The target is a bacterial four helix bundle protein. Its binding site spans helical and loop residues and combines exposed hydrophobic side chains with a cluster of charged ones. The binder is an antibody Fv.

Target sequence: MNENSIKNFYDLGAWKKGHQLIIKIYQITERFPKEEVFGITSQLRRASSSVTANMAEGFARYHYNDKIRFYYQARGSVAEVQNFLLLARDLKLIDKESCQQLGETSKDVEKLINGLIRSIEKQK

Starting heavy and light chains: VH: QVQLVQSGAEVKKPGSSVKVSCKASGGTSDRYIISWVRQAPGQGLEYLGWIAPELGEIKYNEKFKGRVTITADKSTSTAYMELSSLRSEDTAVYYCARDEVDESGYVTIGVYWGQGTMVTVSS VL: DVVMTQSPLSLPVTLGQPASISCRSSQSLLYSNGNNYLYWFQQRPGQSPRRLIYKASNRASGVPDRFSGSGSGTDFTLKISRVEAEDVGVYYCMQTLRQIVTFGQGTKLEIK

Here is the predicted structure of the unmutated complex.
């Protein structure tokens, strides 16, 4: 397989890293008490899922102006994940180390999304 | 006040399936959890799993993974639990229970309980 | 899995006397946020379970003040200050620390 061939949204490095973030968020929120199911559990899971959903939609759009809007939305969803991770830490639902590790992963996703945005800007 | 009314008693043969319903009346909120709990004759309570219909979230006790299916019909305020490949040790009273969600999103567990449904598995 | 262990399993009590039921968990139910995720339920003969205590020590609405819960971490106690005839039934502790809930074995309270 050609490693540089981008044919599907799941070939994107940003998508792959974002997908890893979602899996980690689901894993850590499994440990949250049942009382949080409609609280921070659902908020973290929704926000993280939106990251890759927006990448997939942006990938499927034909026009570069449409693509970049969805990639901006994906980056916004990363910021929302970062916000809820800080809240979960300050509410003591996760420890400082877990918050830091997930925060680092989210920053890697953000950087890769910025790369997608720059790539689209060059083609306009 | 919410009332939970379950379907009637069932007698089933080993290897078959059973589907128990739990209909809620009197509730106004779409935010809730329906949990399923069973109690074999003379035994304690055993948890099967839960559904949060508004979130599309379902969670199963791993002991029953692959045999239990929990669903909900929001339009009728009815939750369902289906247990397949029935064995004699599945003979039990099956309860649904409703957890309430407050304005802040905090879940209060086990607020309302159905009357129970006796499922008897015998040849 | 969080294993919940109750003692005693059978509790004969003289009418009007106090009763005490113990619940022990295999893991601490005291979460990092300071909450103990432990509930007590009552099941009267022929009836569905009824919530008594939530978060270890808080009485549910409509529960008489003769019922009290205490404890933290792995050890919890339900007390009835003065047992009445209507208190006959089985009492269960339950943890919500995990999304998969587990119950203790139950304690059958009887009037002797």
């Amino acid at each position: 397989m050609n490693e540089n061939s981008i044919k599907n949204f799941y070939d994107l490095g940003a998508w792959k890293k974002g997908h890893q973030l979602i899996i980690k968020i689901y894993q850590i929120t499994e440990r949250f008490p049942k009382e949080e199911v409609f609280g921070i559990t659902s908020q973290l899971r929704r926000a993280s899922s939106s990251v890759t959903a927006n990448m997939a939609e942006g990938f499927a759009r034909y026009h570069y102006n449409d693509k970049i809007r969805f990639y901006y939305q994906a980056r916004g969803s990363v910021a929302e994940v970062q916000n809820f991770l800080l809240l979960a830490r300050d509410l003591k639902l996760i420890d400082k180390e877990s918050c830091q590790q997930l925060g680092e992963t989210s920053k890697d996703v953000e950087k890769l999304i910025n790369g997608l945005i720059r790539s689209i800007e060059k083609q306009k | 006040q919410v009332q939970l009314v379950q379907s009637g008693a069932e007698v089933k043969k080993p290897g078959s399936s059973v589907k128990v319903s739990c209909k809620a009346s009197g509730g106004t909120s779409d935010r809730y959890i329906i949990s399923w709990v069973r109690q074999a004759p003379g035994q304690g309570l055993e948890y099967l799993g839960w559904i949060a219909p508004e979130l599309g979230e379902i969670k199963y006790n791993e002991k029953f993974k692959g045999r239990v299916t929990i669903t909900a019909d929001k339009s009728t305020s009815t939750a369902y639990m289906e247990l397949s490949s029935l064995r004699s040790e599945d003979t039990a009273v099956y309860y649904c229970a409703r957890d309430e969600v407050d304005e802040s999103g905090y879940v209060t567990i086990g607020v309302y309980w159905g009357q129970g449904t006796m499922v008897t598995v015998s040849s | 899995d969080v294993v919940m262990t109750q003692s005693p399993l059978s509790l004969p009590v003289t009418l009007g006397q106090p009763a005490s039921i113990s619940c022990r968990s295999s893991q601490s139910l005291l979460y990092s946020n300071g909450n103990n995720y432990l509930y007590w339920f009552q099941q009267r003969p022929g009836q569905s379970p009824r919530r008594l205590i939530y978060k270890a020590s808080n009485r549910a609405s409509g529960v008489p003040d003769r019922f009290s819960g205490s404890g933290s971490g792995t050890d919890f106690t339900l007390k009835i200050s003065r047992v009445e005839a209507e208190d006959v039934g089985v009492y269960y502790c339950m943890q919500t620390l995990r999304q998969i809930v587990t119950f203790g074995q139950g304690t059958k309270l009887e009037i002797k």

All structures and binding changes come from computational prediction, and none is measured. Numbering is sequential along each chain, and residues not marked heavy or light belong to the target. Each variant is built on the incumbent, the best design so far.

The first variant combines heavy p.Leu55Trp with light p.Gln99Ser. Heavy Leu55, in CDR-H2, rests against Val37, Phe38 and Ser42, while light Gln99, in CDR-L3, hydrogen-bonds to the Thr29 backbone. With these swaps in place, predicted binding falls, and the starting design remains the incumbent. The complex cannot be modelled reliably, so crowding by tryptophan and loss of the hydrogen bond are only possible explanations.

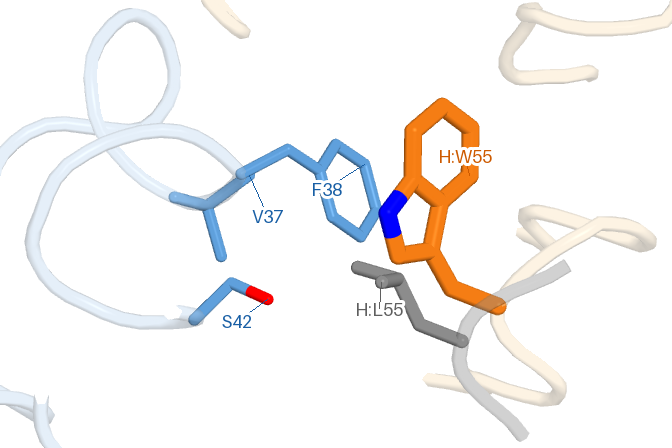
Heavy p.Leu55Trp, with the old side chain in gray, the new one in orange, and target Val37, Phe38 and Ser42 in blue. The close-ups each come from a single predicted structure, whose polar contacts are dashed; only those that persist from model to model count as bonds in the text.

Heavy p.Arg31Met and heavy p.Leu55Tyr change two neighbours of Phe38, in CDR-H1 and CDR-H2. If the binder undergoes both swaps, its complex is expected to form about as readily, and the incumbent stays. The methionine makes no stable contact, the tyrosine reaches only Phe38, and heavy Ile33 leaves Val37. New contacts may compensate: heavy Trp50 meets Phe38, and heavy Tyr106 and light Tyr37 engage Glu36.

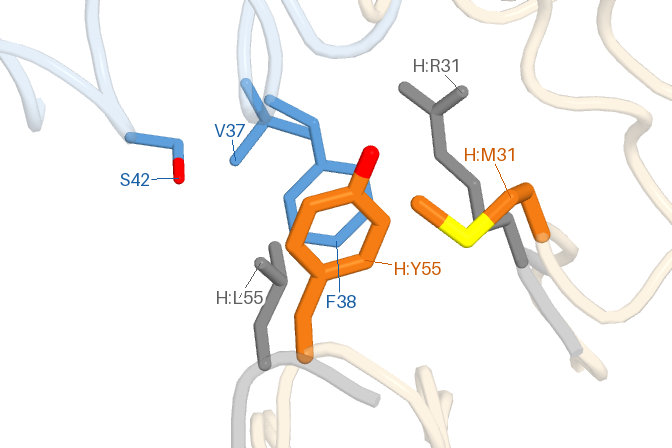
Heavy p.Leu55Tyr and heavy p.Arg31Met beside target Val37, Phe38 and Ser42.

In CDR-H3, heavy p.Gly105Gln is paired with heavy p.Val107Glu. The glycine grazes Glu35, Phe38 and Gly39, and the valine lies against Glu35 and Phe38, sharing a backbone hydrogen bond with Glu35. Here the swaps lower predicted binding and are dropped. No dependable arrangement emerges, although a carboxylate placed beside Glu35 could plausibly be repelled.

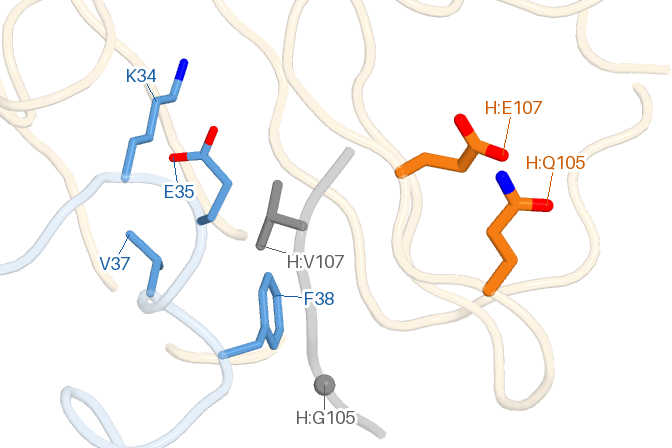
Heavy p.Val107Glu and heavy p.Gly105Gln, overlaid on the earlier design's pose, with target Lys34, Glu35, Val37 and Phe38.

Heavy p.Val101Met replaces a CDR-H3 contact with Phe38, and light p.Arg98Tyr replaces a CDR-L3 residue at the edge of Arg31 and Lys34. Introduced into the incumbent, the pair produces a loss in computed binding and is not kept. The binder's placement is uncertain, so contacts cannot explain the loss.

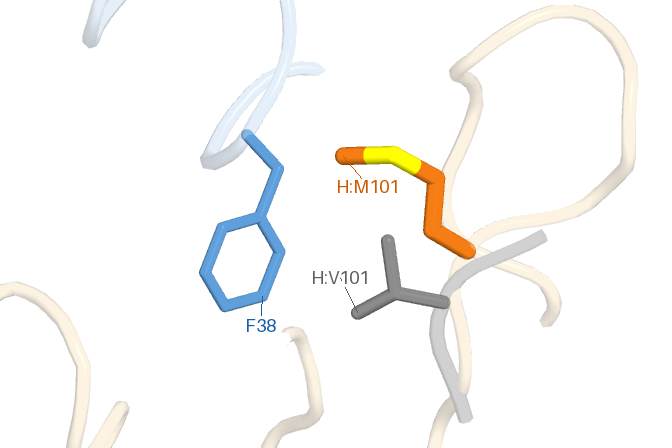
Heavy p.Val101Met beside target Phe38.

Heavy p.Leu55Met and light p.Arg98Trp revisit the leucine over Val37, Phe38 and Ser42 and the arginine near Arg31 and Lys34. With both in place, predicted binding falls sharply, leaving the incumbent unchanged. Again the model finds no convincing complex. Both aromatic replacements of light Arg98 accompany losses, which suggests a poor fit for rings there, but neither is tested alone.

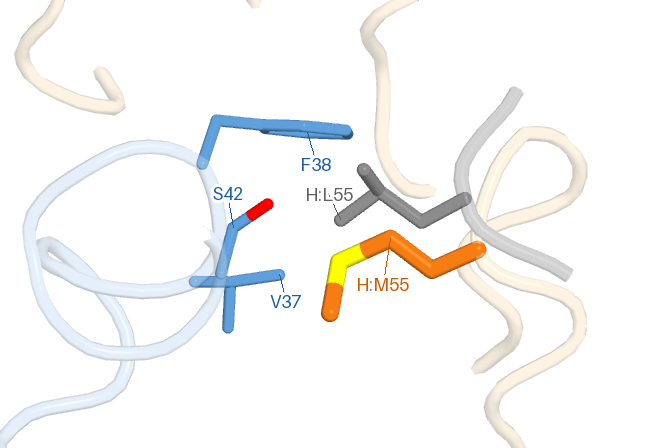
Heavy p.Leu55Met with target Val37, Phe38 and Ser42.

Another variant joins heavy p.Gly105Asp to light p.Thr96Ser. The glycine only skims Glu35, Phe38 and Gly39, whereas the CDR-L3 threonine hydrogen-bonds to Glu35 and, backbone to backbone, to Lys34. If the binder undergoes these swaps, its complex is predicted to form more readily, and this variant becomes the incumbent. The aspartate now leans on Phe38 and the serine preserves the threonine's bonds, though heavy Ile109 loses contact with Glu35. Added surface against Phe38 or a smaller hydroxyl-bearing residue beside Glu35 may account for the gain.

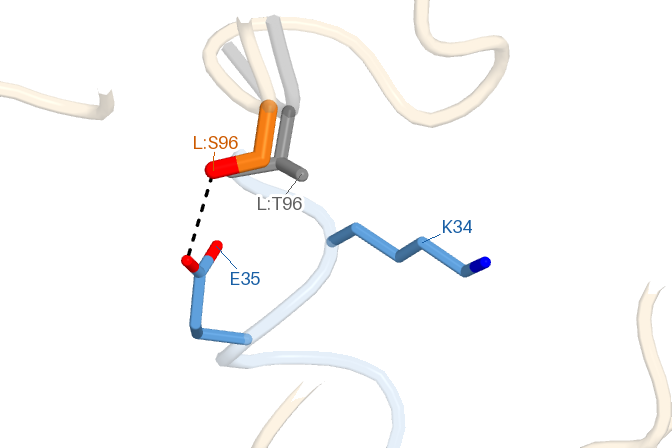
Light p.Thr96Ser beside target Lys34 and Glu35.

Heavy p.Val107Lys alters the valine that contacts Glu35 and Phe38, while light p.Leu97His alters a CDR-L3 leucine that brushes Arg31, Phe32 and Pro33. Here the swaps greatly lower predicted binding and are discarded. Their contacts cannot be assigned with confidence. Both charges at heavy position 107 have now accompanied losses, hinting that compact shape matters more there than complementing Glu35.

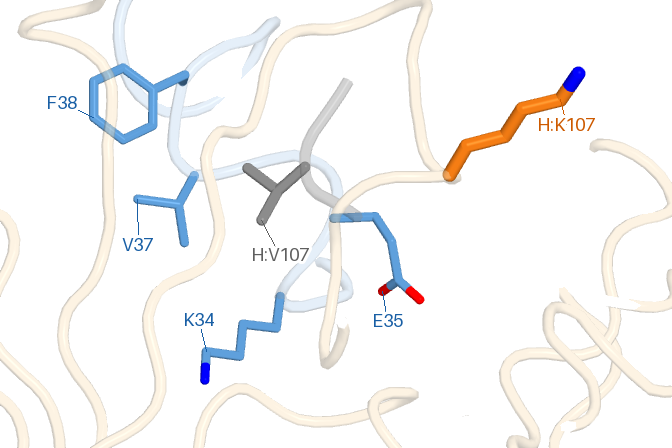
Heavy p.Val107Lys, overlaid on the earlier design's pose, with target Lys34, Glu35, Val37 and Phe38.

Heavy p.Leu55Glu comes with light p.Tyr37Ile. The leucine covers Val37, Phe38 and Ser42, and the CDR-L1 tyrosine sits against Pro33 and Glu35. Introduced into the incumbent, these swaps produce a loss in modelled binding and are set aside. The isoleucine keeps the tyrosine's partners, but the glutamate retains only Phe38. Poorer coverage of a hydrophobic patch may outweigh the new hydrogen bonds from light Tyr31 to Glu36 and from light Ser32 to the Leu91 backbone.

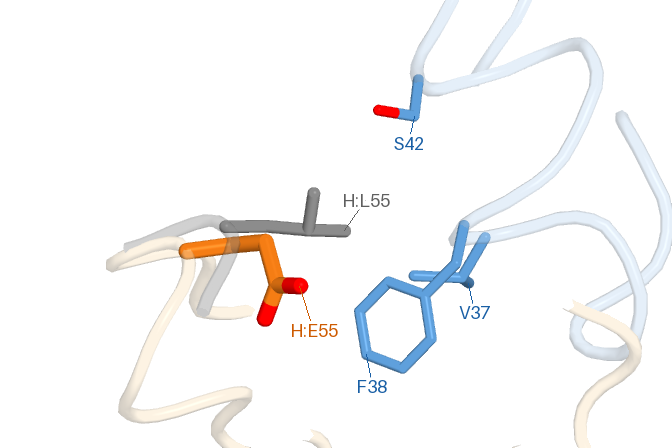
Heavy p.Leu55Glu with target Val37, Phe38 and Ser42.

Light p.Tyr31Phe removes the hydroxyl from a CDR-L1 residue that touches Pro33 and Leu93 and hydrogen-bonds to the Leu93 backbone. Light p.Leu97Val shortens the side chain bordering Arg31, Phe32 and Pro33. With both in place, predicted binding rises, giving a new incumbent. The phenylalanine gives up the hydrogen bond but adds Phe32 to its neighbours, while the valine stays peripheral. Light Arg98 bonds to the Arg31 backbone, heavy Ile109 regains Glu35, and light Asn33 takes over from light Ser32 in resting against Lys92. This largely nonpolar patch seems to suit a plain ring, although either swap could drive the gain.

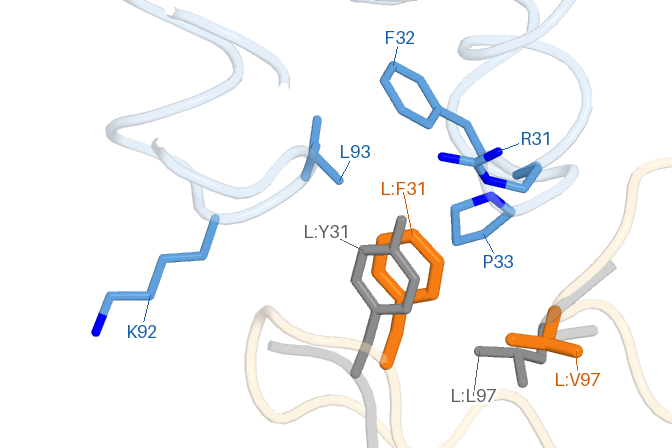
Light p.Tyr31Phe and light p.Leu97Val with target Arg31, Phe32, Pro33, Lys92 and Leu93.

Heavy p.Tyr106Gly changes a CDR-H3 residue lying on Glu35, and light p.Val97Asn changes the valine near Arg31, Phe32 and Pro33. If the binder undergoes both, its complex is expected to form far less readily, so the incumbent stands. The glycine has no lasting contact, the asparagine remains marginal, and light Gln99 loses a contact with Val37, although heavy Arg31 gains a bond to the Phe38 backbone. Glycine probably uncovers Glu35 and may also loosen the loop.

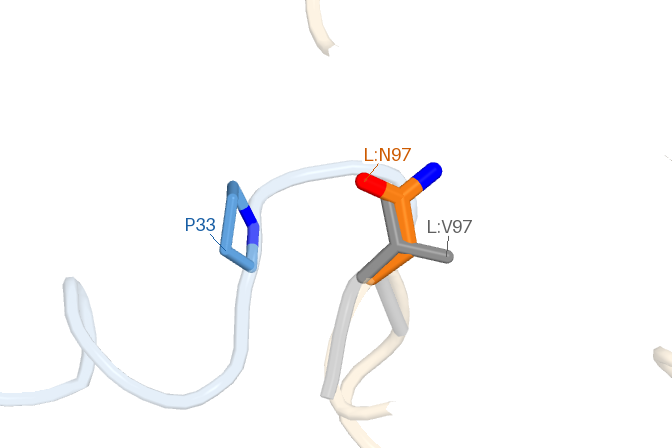
Light p.Val97Asn beside target Pro33.

Heavy p.Tyr106Lys replaces the same tyrosine on Glu35, now alongside light p.Val101Glu, at a CDR-L3 position that scarcely reaches Lys34. Here the swaps raise predicted binding, and both pass into the incumbent. The lysine lies along Glu35 and Glu36 and forms a salt bridge with Glu36, while the glutamate forms one with Lys34. Among the surrounding shifts, light Tyr37 gains a hydrogen bond to Glu35, heavy Tyr47 loses its bond to Lys34, and heavy Val107 trades Phe38 for Lys34. Charge complementarity is the likely benefit, and lysine, unlike glycine, is long enough to keep Glu35 covered.

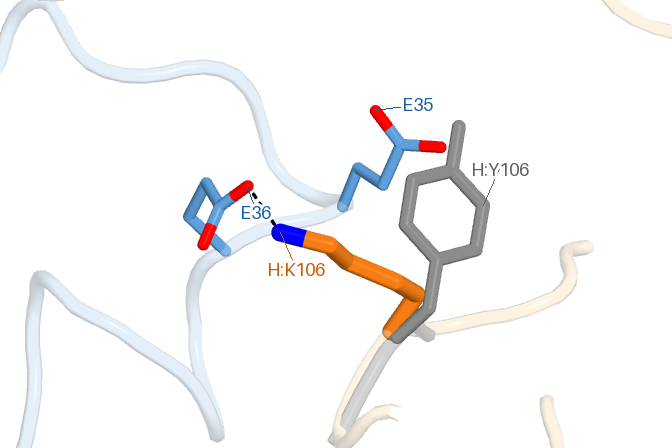
Heavy p.Tyr106Lys beside target Glu35 and Glu36.

Heavy p.Trp50Val and heavy p.Ile109Tyr alter CDR-H2 and CDR-H3 residues that flank Lys34, the tryptophan also touching Val37. Introduced into the incumbent, they produce a large loss in computed binding and are rejected. The valine holds no steady contact, and the tyrosine only grazes Lys34 and Glu35. Heavy Ala52 also leaves Phe38, and heavy Val107 leaves Lys34. The pair appears to dismantle the hydrophobic walls around the target lysine.

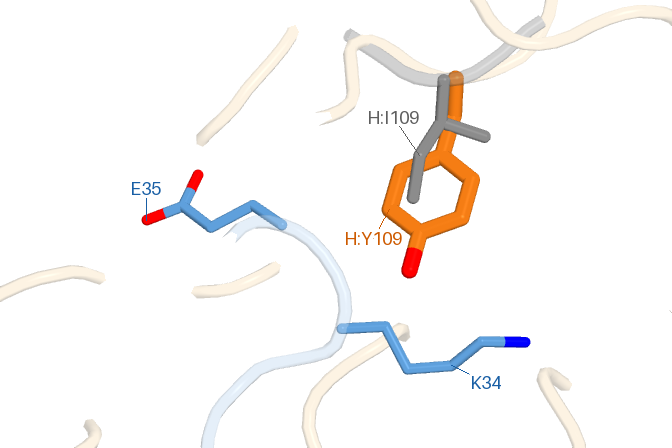
Heavy p.Ile109Tyr beside target Lys34 and Glu35.

Light p.Phe31Asp and light p.Tyr37Leu replace two CDR-L1 rings. The phenylalanine contacts Arg31, Pro33 and Leu93, and the tyrosine contacts Pro33 and Glu35, hydrogen-bonding to the latter. With these swaps in place, predicted binding falls, and the incumbent is retained. The aspartate loses the ring's contacts and sits close to Glu35, while the leucine keeps only Pro33. Light Ser32 and light Asn33 release Lys92, and heavy Lys59 adds contacts with Glu30 but nears the like-charged Arg31. Lost packing and charge repulsion probably both contribute.

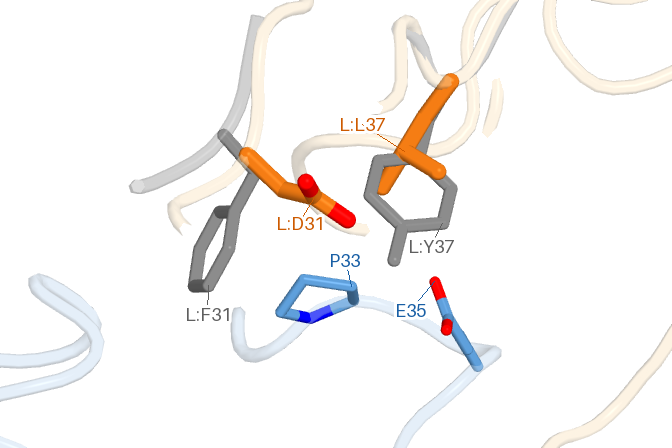
Light p.Phe31Asp and light p.Tyr37Leu with target Pro33 and Glu35, the old binder overlaid on the new pose.

Heavy p.Lys59His changes the CDR-H2 salt-bridge partner of Glu30, and heavy p.Val101Tyr enlarges a residue touching Phe38. If the binder undergoes these swaps, its complex is predicted to form less readily, and neither is carried forward. The histidine has no consistent partner. The tyrosine still meets Phe38, but heavy Asp99 loses its salt bridge to Lys34, and heavy Val107 and heavy Ile109 also disengage from that residue. The larger ring may displace CDR-H3, compounding the loss at Glu30.

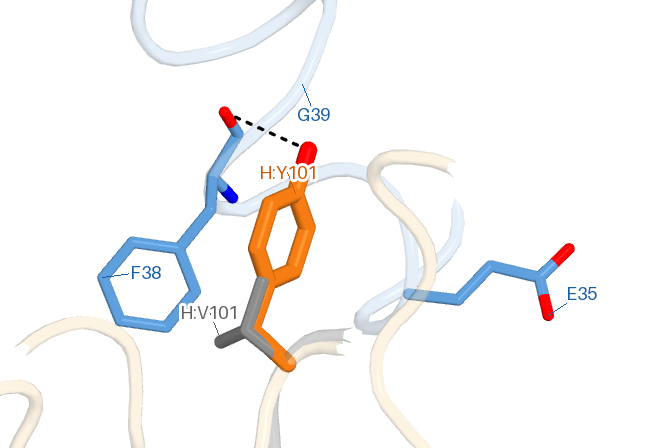
Heavy p.Val101Tyr with target Glu35, Phe38 and Gly39.

Heavy p.Ile33Phe is combined with heavy p.Val107Asn. The CDR-H1 isoleucine contacts Lys34, Val37 and Phe38, and the valine lies against Lys34 and Glu35, bonding to the Glu35 backbone. Here the swaps lower modelled binding, and the incumbent holds. The phenylalanine keeps the isoleucine's partners, but the asparagine makes no stable contact. Heavy Trp50, heavy Lys106 and heavy Ile109 lose packing, while heavy Thr108 and light Gln99 gain some. Loss of the valine's hold seems the likelier cause, though crowding by the ring is not excluded.

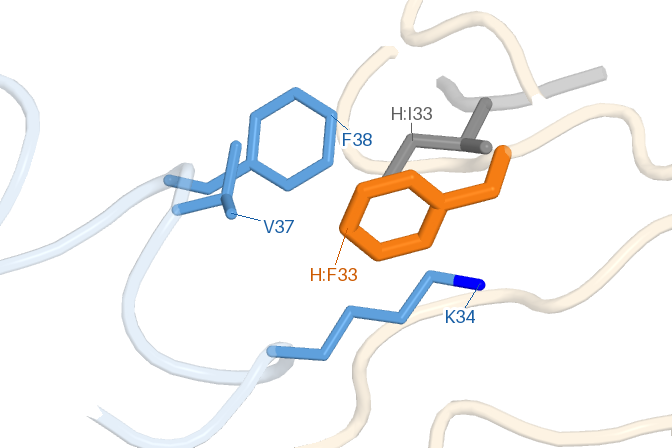
Heavy p.Ile33Phe with target Lys34, Val37 and Phe38.

Heavy p.Val101Ala trims the valine on Phe38, and heavy p.Val107Lys replaces the one on Lys34 and Glu35. Introduced into the incumbent, the swaps produce a loss in predicted binding and are not adopted. Neither new residue engages the target steadily. Heavy Ile33 leaves Phe38, and heavy Lys106 no longer lies along Glu35 and Glu36. New hydrogen bonds from heavy Arg31 to the Phe38 backbone and from heavy Tyr47 to Lys34 apparently cannot replace the close fit of the valines.

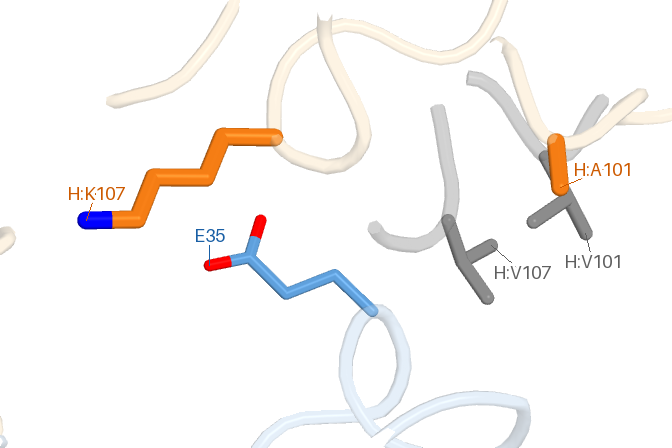
Heavy p.Val107Lys and heavy p.Val101Ala with target Glu35, the old binder overlaid on the new pose.

The best design overall carries heavy p.Gly105Asp and p.Tyr106Lys with light p.Tyr31Phe, p.Thr96Ser, p.Leu97Val and p.Val101Glu. It is predicted to bind far better than the starting design, and its interface is modelled with confidence.

Final heavy and light chains: VH: QVQLVQSGAEVKKPGSSVKVSCKASGGTSDRYIISWVRQAPGQGLEYLGWIAPELGEIKYNEKFKGRVTITADKSTSTAYMELSSLRSEDTAVYYCARDEVDESDKVTIGVYWGQGTMVTVSS VL: DVVMTQSPLSLPVTLGQPASISCRSSQSLLFSNGNNYLYWFQQRPGQSPRRLIYKASNRASGVPDRFSGSGSGTDFTLKISRVEAEDVGVYYCMQSVRQIETFGQGTKLEIK

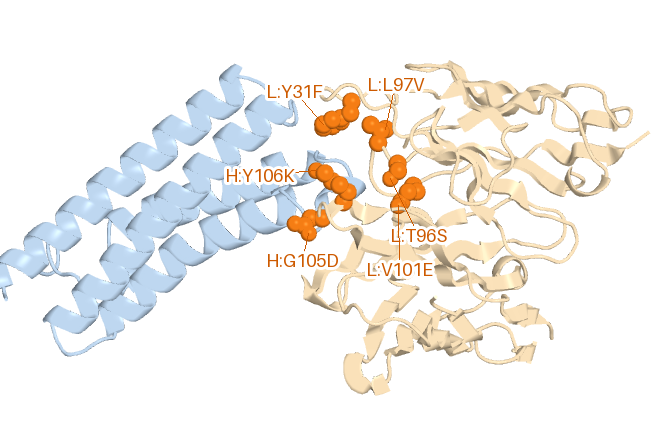
The final complex, with the target in pale blue, the binder in pale orange and side chains that differ from the start as orange spheres.

Because the swaps come in pairs, preferences at single positions remain inferences. The predictions favor a binder that encloses Lys34, with heavy Ile33, Trp50, Val107 and Ile109 supplying hydrophobic walls and heavy Asp99 and light Glu101 matching its charge. They also favor opposite charges nearby: heavy Lys106 for Glu36, light Lys55 for Glu35, heavy Lys59 for Glu30 and heavy Glu57 for Arg45. The Val37 and Phe38 patch suits aliphatic residues such as heavy Leu55 and heavy Val101, while Pro33 suits the rings of light Phe31 and light Tyr37. The predictions disfavor charged or polar residues at heavy position 107, resizing heavy Val101, shrinking the side chains at heavy positions 50 and 106, aromatics at light position 98, and acidic residues in place of heavy Leu55 or light Phe31.